Researcher: The target is an Fe2OG dioxygenase domain-containing protein from Pentapetalae.

Target sequence: MAEAEKADRIAKRRKMGDRKAAEKWPLIKPKKNLQITRLKDTDLFTVQDFFSSAESKAFVKAAESIGFAHQGSLGPTHGEAYRDNDRLSVNDPVLANAVWESGLSKLFSDIKIRGKVAVGLNPNIRFYRYKAGQRFGRHIDESVNLGDGKRTHYTLLIYLSGATKAKTKTDPNSQKDSSSEPLVGGETVFYGPRNSVVADVAPVEGMALLHIHGDKCMLHEARNVTKGVKYIFRSDVCFA

Starting minibinder sequence: SDEAENISDEQKQVMLERFKELRAKAIAVQLGEAEDGEDGRPTQAQYVELMALRRTLRPHMSEEELEAFAEAQ

Folding the sequences together gives this model.
């Protein structure tokens, strides 16, 4: 009796959270004249201003409204790759397609992998939040079979916080909590042979980062955040 | 020659089983399905081992294995 009532209360809380998750993701405007920076040919590149500041902030607001769950070990004491961040996972093919069709698909028009072409994003979208002291140690991302002949080959990260072009805080009364501080740290760092640094990518609000994964994936990490909060939209580019 | 391209069928099978094991752990972490604790997540050394196994095995993989593991060529 008590267990059934406890389970029912838990189910009701999850159902309410799911309703919030289904309400509103921001509308994504068409992207034109995207600026690409190739850090390693087509294997690793960034895209400036893929999301606008307004879009980035709206995604953060929506994700925080749903809520994140902590993901992490109790520290590096067990030999596992250190992971300490917060995660929100949603299965949303409409959002995935909206991001893909907004301008991302054109960036992959000349990329083929084993004769297959990019066809969309993984509908399993993940949002990550890194507060001060949080990080994700060195790892690689694997290609995943999604069924229907689709397989992932690229990681997509879109920084939803980080450096901005011009906004400075000139009003002392706008100082709030740590989430309003400028982001410091949280770089995505890629390693090559003998732990050489191939790229050191600082978070920039609205910037997309794309890197090939699976057999060509470079060892990489998310360095710890020292101030502010890092938010990331994560999906994968699917090929067929 | 001076590389591991001459591995026995038995060595290949041992490496392949280890590769599959480590890859499954990495995928579980990626999907948020990894269990806490030592056996649920790859260590940093195990990620490096996974990369080394892939490099050694790739020349010996069949077309079916390449397709199964989504190798980019």
């Amino acid at each position: 009796m008590a267990e059934a009532e406890k389970a029912d209360r838990i189910a009701k809380r999850r159902k309410m959270g799911d309703r919030k998750a289904a309400e509103k993701w921001p509308l994504i405007k068409p992207k034109k004249n995207l600026q690409i920076t190739r850090l390693k040919d087509t294997d690793l590149f960034t895209v400036q201003d893929f999301f606008s500041s307004a879009e980035s902030k709206a995604f953060v607001k929506a994700a925080e409204s749903i809520g994140f769950a902590h993901q992490g070990s109790l520290g590096p004491t067990h030999g596992e790759a250190y992971r300490d961040n917060d995660r929100l996972s949603v299965n949303d093919p409409v959002l995935a397609n909206a991001v893909w069709e907004s301008g991302l698909s054109k960036l992959f028009s000349d990329i083929k992998i084993r004769g297959k072409v990019a066809v969309g994003l993984n509908p399993n979208i993940r949002f990550y939040r890194y507060k001060a002291g949080q990080r994700f140690g060195r790892h690689i991302d694997e290609s995943v079979n999604l069924g229907d002949g689709k397989r992932t080959h690229y990681t997509l990260l879109i920084y939803l916080s980080g450096a901005t072009k011009a906004k400075t805080k000139t009003d002392p009364n706008s100082q709030k909590d740590s989430s309003s501080e400028p982001l410091v740290g949280g770089e995505t760092v890629f390693y090559g042979p003998r732990n050489s640094v191939v790229a050191d990518v600082a978070p920039v609000e609205g910037m997309a980062l794309l890197h090939i994964h699976g057999d060509k994936c470079m060892l990489h990490e998310a360095r710890n955040v020292t101030k502010g909060v890092k938010y990331i939209f994560r999906s994968d580019v699917c090929f067929a | 020659s001076d590389e591991a391209e001459n591995i026995s069928d038995e060595q290949k099978q041992v490496m392949l089983e280890r590769f599959k094991e480590l890859r499954a752990k990495a995928i579980a972490v990626q999907l948020g399905e990894a269990e806490d604790g030592e056996d649920g997540r790859p260590t940093q050394a195990q990620y490096v081992e996974l990369m080394a196994l892939r490099r050694t095995l790739r020349p010996h993989m069949s077309e079916e294995e390449l397709e199964a593991f989504a190798e980019a060529q």

All structures and outcomes here are computed predictions, not measurements.

In the first trial, do T to K at position 43 and Y to H at position 47 render the binder less effective?

Modeller: Yes, far less effective in the prediction, with no reliable pose. The binder's loop residue T43 rests against target G79 and E80, and Y47 in helix 2 against target A81, H139 and I140. Histidine may cover that patch poorly, though lysine could share the blame. The starting sequence remains the working design.

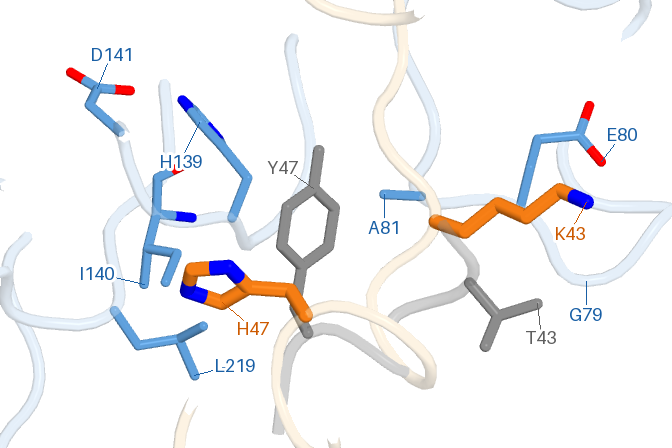
Y to H at 47 and T to K at 43, overlaid on the earlier pose near target E80 and I140, with old side chains gray, new ones orange and target residues blue. Each close-up shows one of several predicted models, with close polar atoms joined by dashes; only those that persist from model to model count as bonds in the text.

Researcher: Does predicted binding survive E to D at position 38 and A to I at position 70 intact?

Modeller: Yes, essentially intact. D38 only grazes target E80. In helix 3, I70 loses alanine's contact with target R151, and salt bridges to target R114 and K116 disappear, apparently at little cost. Neither substitution is kept.

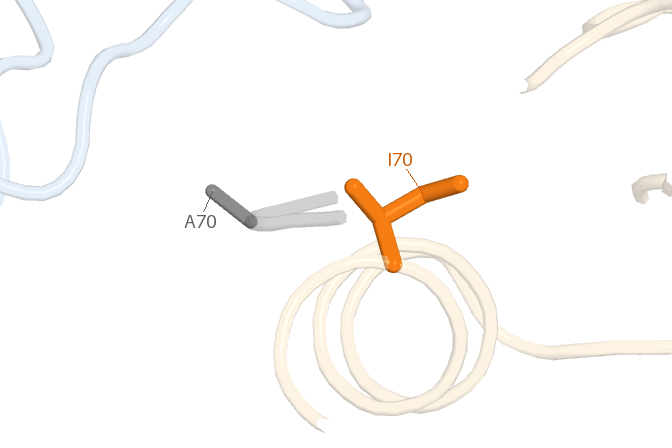
A to I at 70, with the old binder overlaid on the new pose.

Researcher: Do E to M at position 63, E to D at position 71 and Q to N at position 73 sacrifice binding strength?

Modeller: No, predicted strength improves. M63 trades a salt bridge with target R114 for packing against R114 and D215. E71 sat beside the like-charged target D215, whereas D71 pairs with target R151. N73 makes no lasting contact. Better charge matching may explain the gain, and all three enter the working design.

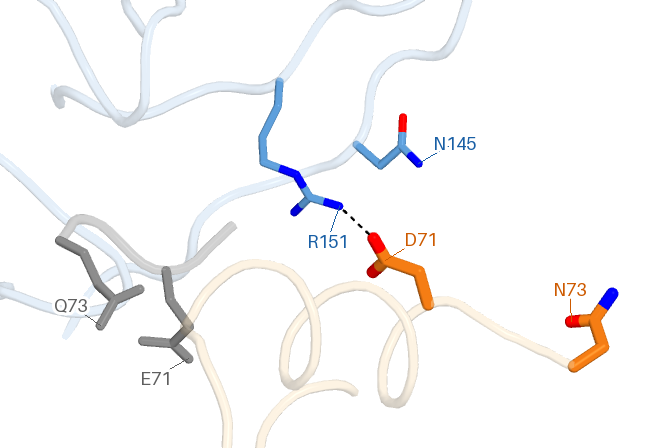
E to D at 71 and Q to N at 73, with target N145 and R151 and the old binder overlaid on the new pose.

Researcher: Do Q to E at position 44 and E to D at position 64 make the binder less effective?

Modeller: No, it is predicted to be more effective, and both are kept. Position 44 exchanges a backbone hydrogen bond with target G79 for contact with target R138, whose positive charge plausibly suits glutamate. D64 retains the salt bridge to target R114. Their separate contributions are unknown.

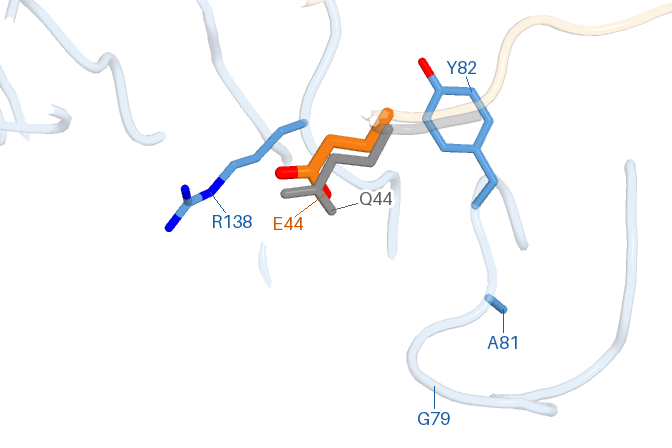
Q to E at 44, near target G79 and R138.

Researcher: Does binding survive R to E at position 23, I to Q at position 27 and Y to R at position 47?

Modeller: No, predicted binding weakens drastically and no dependable pose emerges, so all are dropped. In helix 1, R23 forms a salt bridge with target E142, which glutamate could repel. I27 lies against target E142 and V144, and Y47 against target H139 and I140, packing that more polar replacements may disrupt.

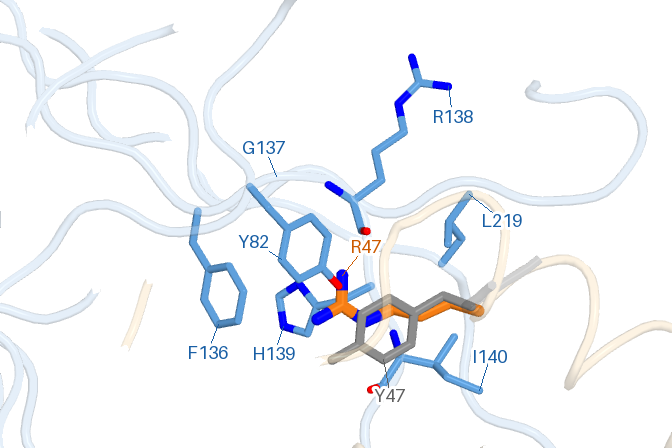
Y to R at 47, overlaid on the earlier pose near target H139 and I140.

Researcher: Do I to Q at position 27 and E to K at position 44 sacrifice strength?

Modeller: Yes, predicted strength falls. Q27 swaps packing on target E142 and V144 for a hydrogen bond to the target's S143 backbone. K44 leaves target R138, perhaps repelled, and makes a backbone hydrogen bond with target G79. The working design stands.

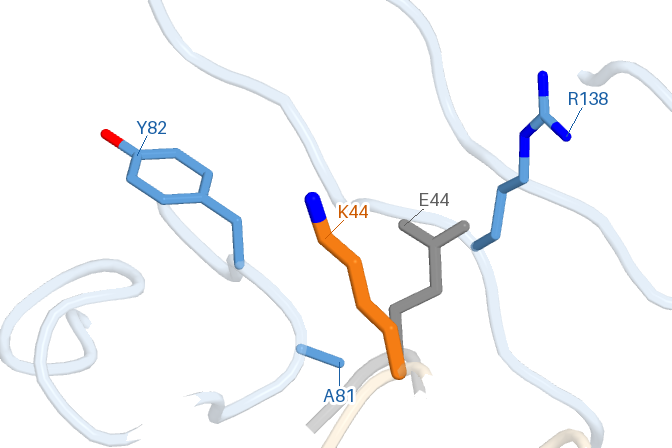
E to K at 44, near target A81 and R138.

Researcher: Is the binder less effective with A to S at position 26, E to R at position 35 and L to R at position 50?

Modeller: No, about equally effective as modelled. S26 settles against target E142, while R35 has no steady partner. R50 keeps leucine's packing on target I140 and E142 and gains a salt bridge to E142, but binder R54 loses its own and pairs with target D215. These exchanges may cancel out, and nothing is carried forward.

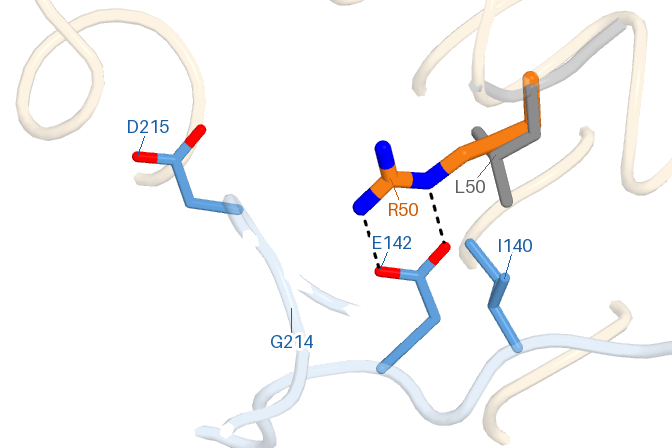
L to R at 50, near target I140 and E142.

Researcher: Does binding come through E to P at position 35 and R to Q at position 54 intact?

Modeller: Yes, predicted binding is about the same. Loop position 35 has no steady contact either way. Q54 gives up the salt bridge to target E142 but stays against target D215 and hydrogen-bonds to its backbone, which may compensate. Neither is adopted.

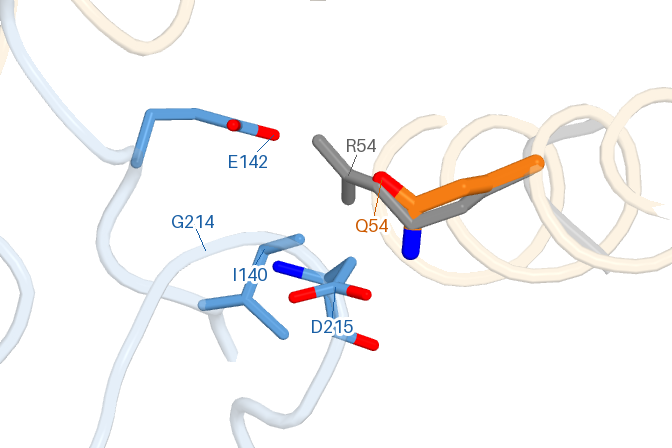
R to Q at 54, near target E142 and D215.

Researcher: Do E to W at position 33 and R to Q at position 41 cost binding strength?

Modeller: No, computed strength is preserved. W33, like the glutamate, finds no stable partner. Q41 replaces a like-charge encounter with target R83 by a hydrogen bond and packing. The contacts don't explain why that brings no gain, and the working design is unchanged.

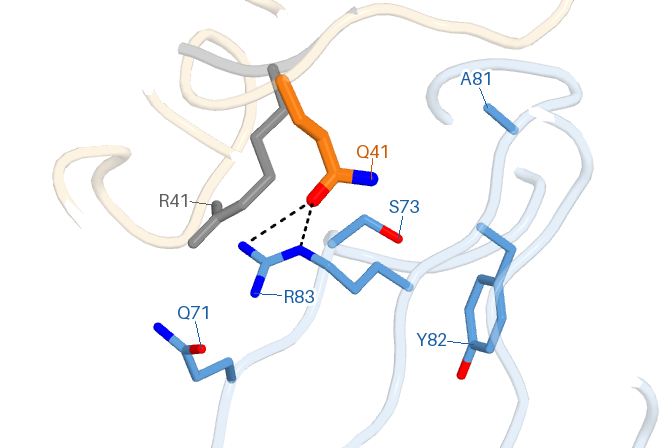
R to Q at 41, near target R83.

Researcher: Do R to H at position 23 and L to Y at position 31 render the binder less effective?

Modeller: No, more effective in the prediction, and both are kept. H23 holds target E142 by a hydrogen bond instead of a salt bridge, without arginine's charge near target R151. L31 only brushed the target, whereas Y31 packs against its R14 and V144 and hydrogen-bonds to its N122 and D236. A ring with a polar tip seems to suit this mixed surface, though the trial doesn't isolate it.

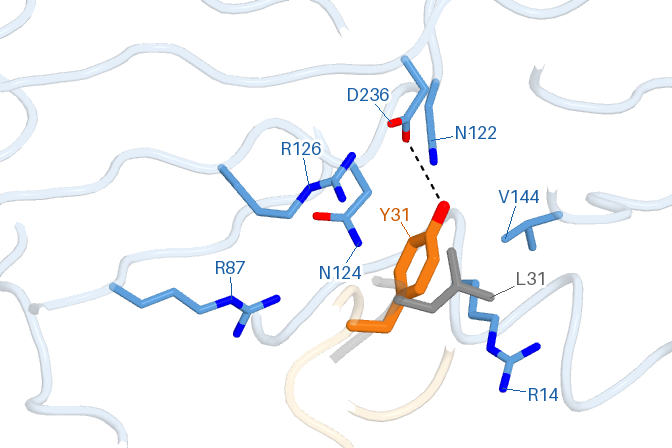
L to Y at 31, among target R14, N122, V144 and D236.

Researcher: Does binding survive Y to A at position 31, G to S at position 32 and D to S at position 71 intact?

Modeller: No, predicted binding weakens sharply and the pose shifts. A31 loses tyrosine's contacts, S32 merely skims the target around R87, and S71 loses aspartate's links to target N145 and R151. Two separate anchors probably fail together, and the variant is discarded.

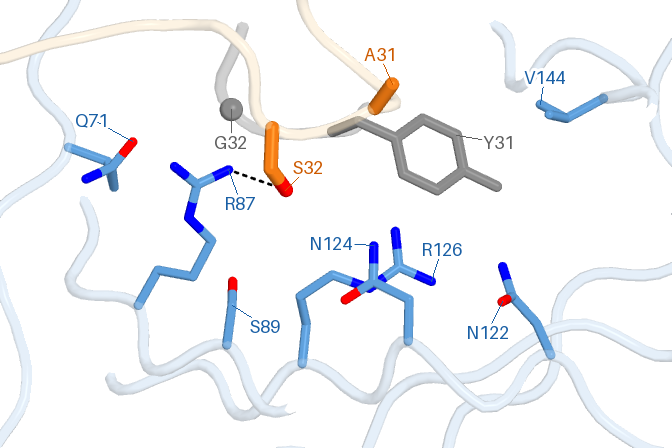
Y to A at 31 and G to S at 32, near target R87, N122 and V144.

Researcher: Do Y to M at position 31 and N to W at position 73 sacrifice strength?

Modeller: Yes, much of the predicted strength is lost. M31 still reaches target V144 but not R14, and has no hydroxyl for target N122 and D236, which may account for some of the loss. Position 73 trades contact with target K6 for a backbone hydrogen bond to target R114. Neither stays.

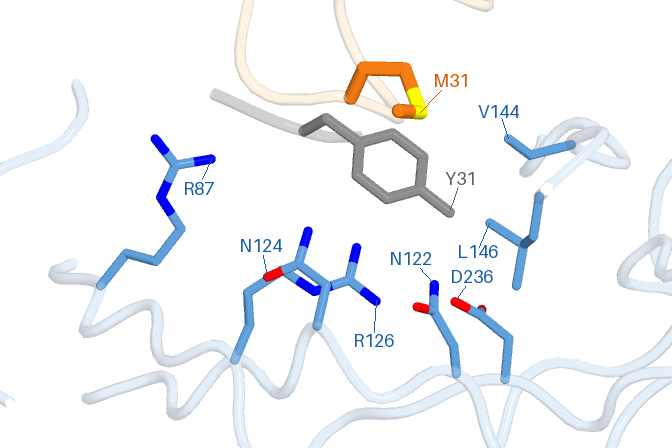
Y to M at 31, near target N122, V144 and D236.

Researcher: Do R to Y at position 54 and N to D at position 73 leave the binder less effective?

Modeller: Yes, far less effective as modelled, and in a different pose. R54 engaged target E142, G214 and D215, while Y54 lies against target I140 and hydrogen-bonds to E142. D73 leaves target K6 for R87 and R126, so that basic patch may draw the acidic tail away. Both are rejected.

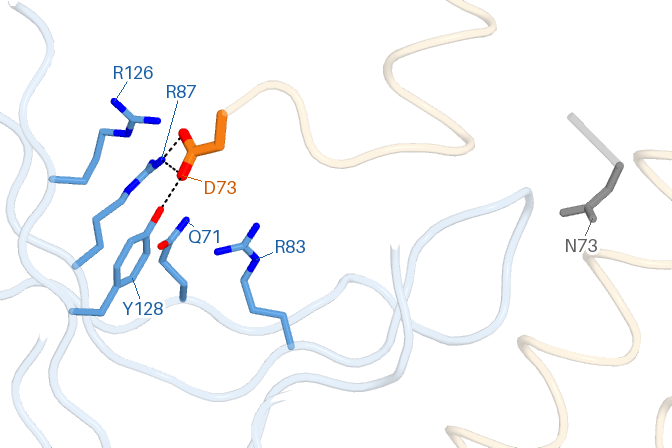
N to D at 73, near target R87 and R126, with the old binder overlaid on the new pose.

Researcher: Does binding withstand P to L at position 42 and M to S at position 63?

Modeller: No, it is predicted to weaken. L42 loses proline's light touch on target A81. S63 hydrogen-bonds to target D215 but lacks methionine's packing there and on target R114. Lost packing or a looser loop could be responsible, and the working design stands.

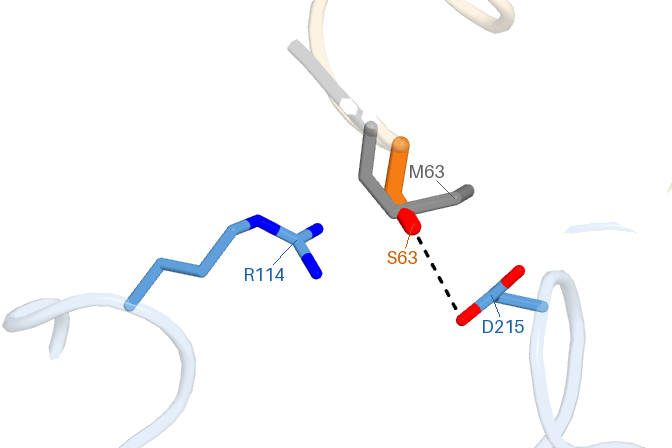
M to S at 63, beside target R114 and D215.

Researcher: Do E to G at position 44 and E to P at position 67 sacrifice strength?

Modeller: Yes, predicted strength drops steeply, and the binder cannot be placed reliably. In the working design, E44 now forms a salt bridge with target R138, and E67 with target R114 and R151. Glycine and proline remove those charges and may also destabilize their helices. Neither is kept.

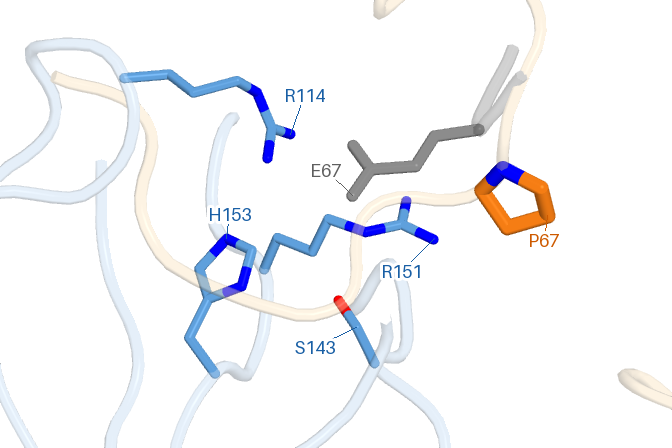
E to P at 67, overlaid on the earlier pose near target R114 and R151.

Researcher: Which design is best overall?

Modeller: The one from the tenth trial, carrying H23, Y31, E44, M63, D64, D71 and N73. Its interface is confidently modelled, and it is predicted to bind far better than the start.

Final sequence: SDEAENISDEQKQVMLERFKELHAKAIAVQYGEAEDGEDGRPTEAQYVELMALRRTLRPHMSMDELEAFADAN

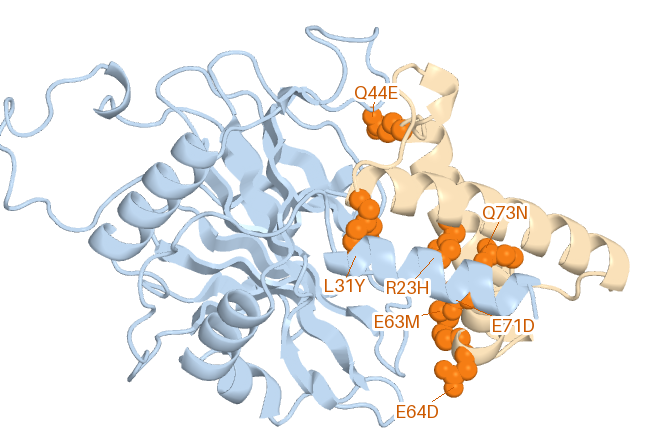
The final complex, with the target pale blue, the binder pale orange and substituted side chains as orange spheres.

Researcher: What does this target want from a binder?

Modeller: The predictions favor acidic side chains facing the target's arginines: binder position 44 at R138, 64 and 67 at R114, and 67 and 71 at R151. They favor tyrosine at 31 for combined packing and hydrogen bonding, and a hydrogen-bond donor at 23 for target E142. Packing comes from binder I27 at target V144, binder M63 at target R114 and D215, and binder Y47, L50 and M51 around target I140. Arginine at 50 and glutamine at 54 appear tolerated.

They disfavor shrinking 31 or 63, replacing Y47, putting glutamine at 27, setting like charges against target R138 or E142, and placing glycine or proline at helical contact positions. Since every trial combines substitutions, these single-position preferences remain inferences.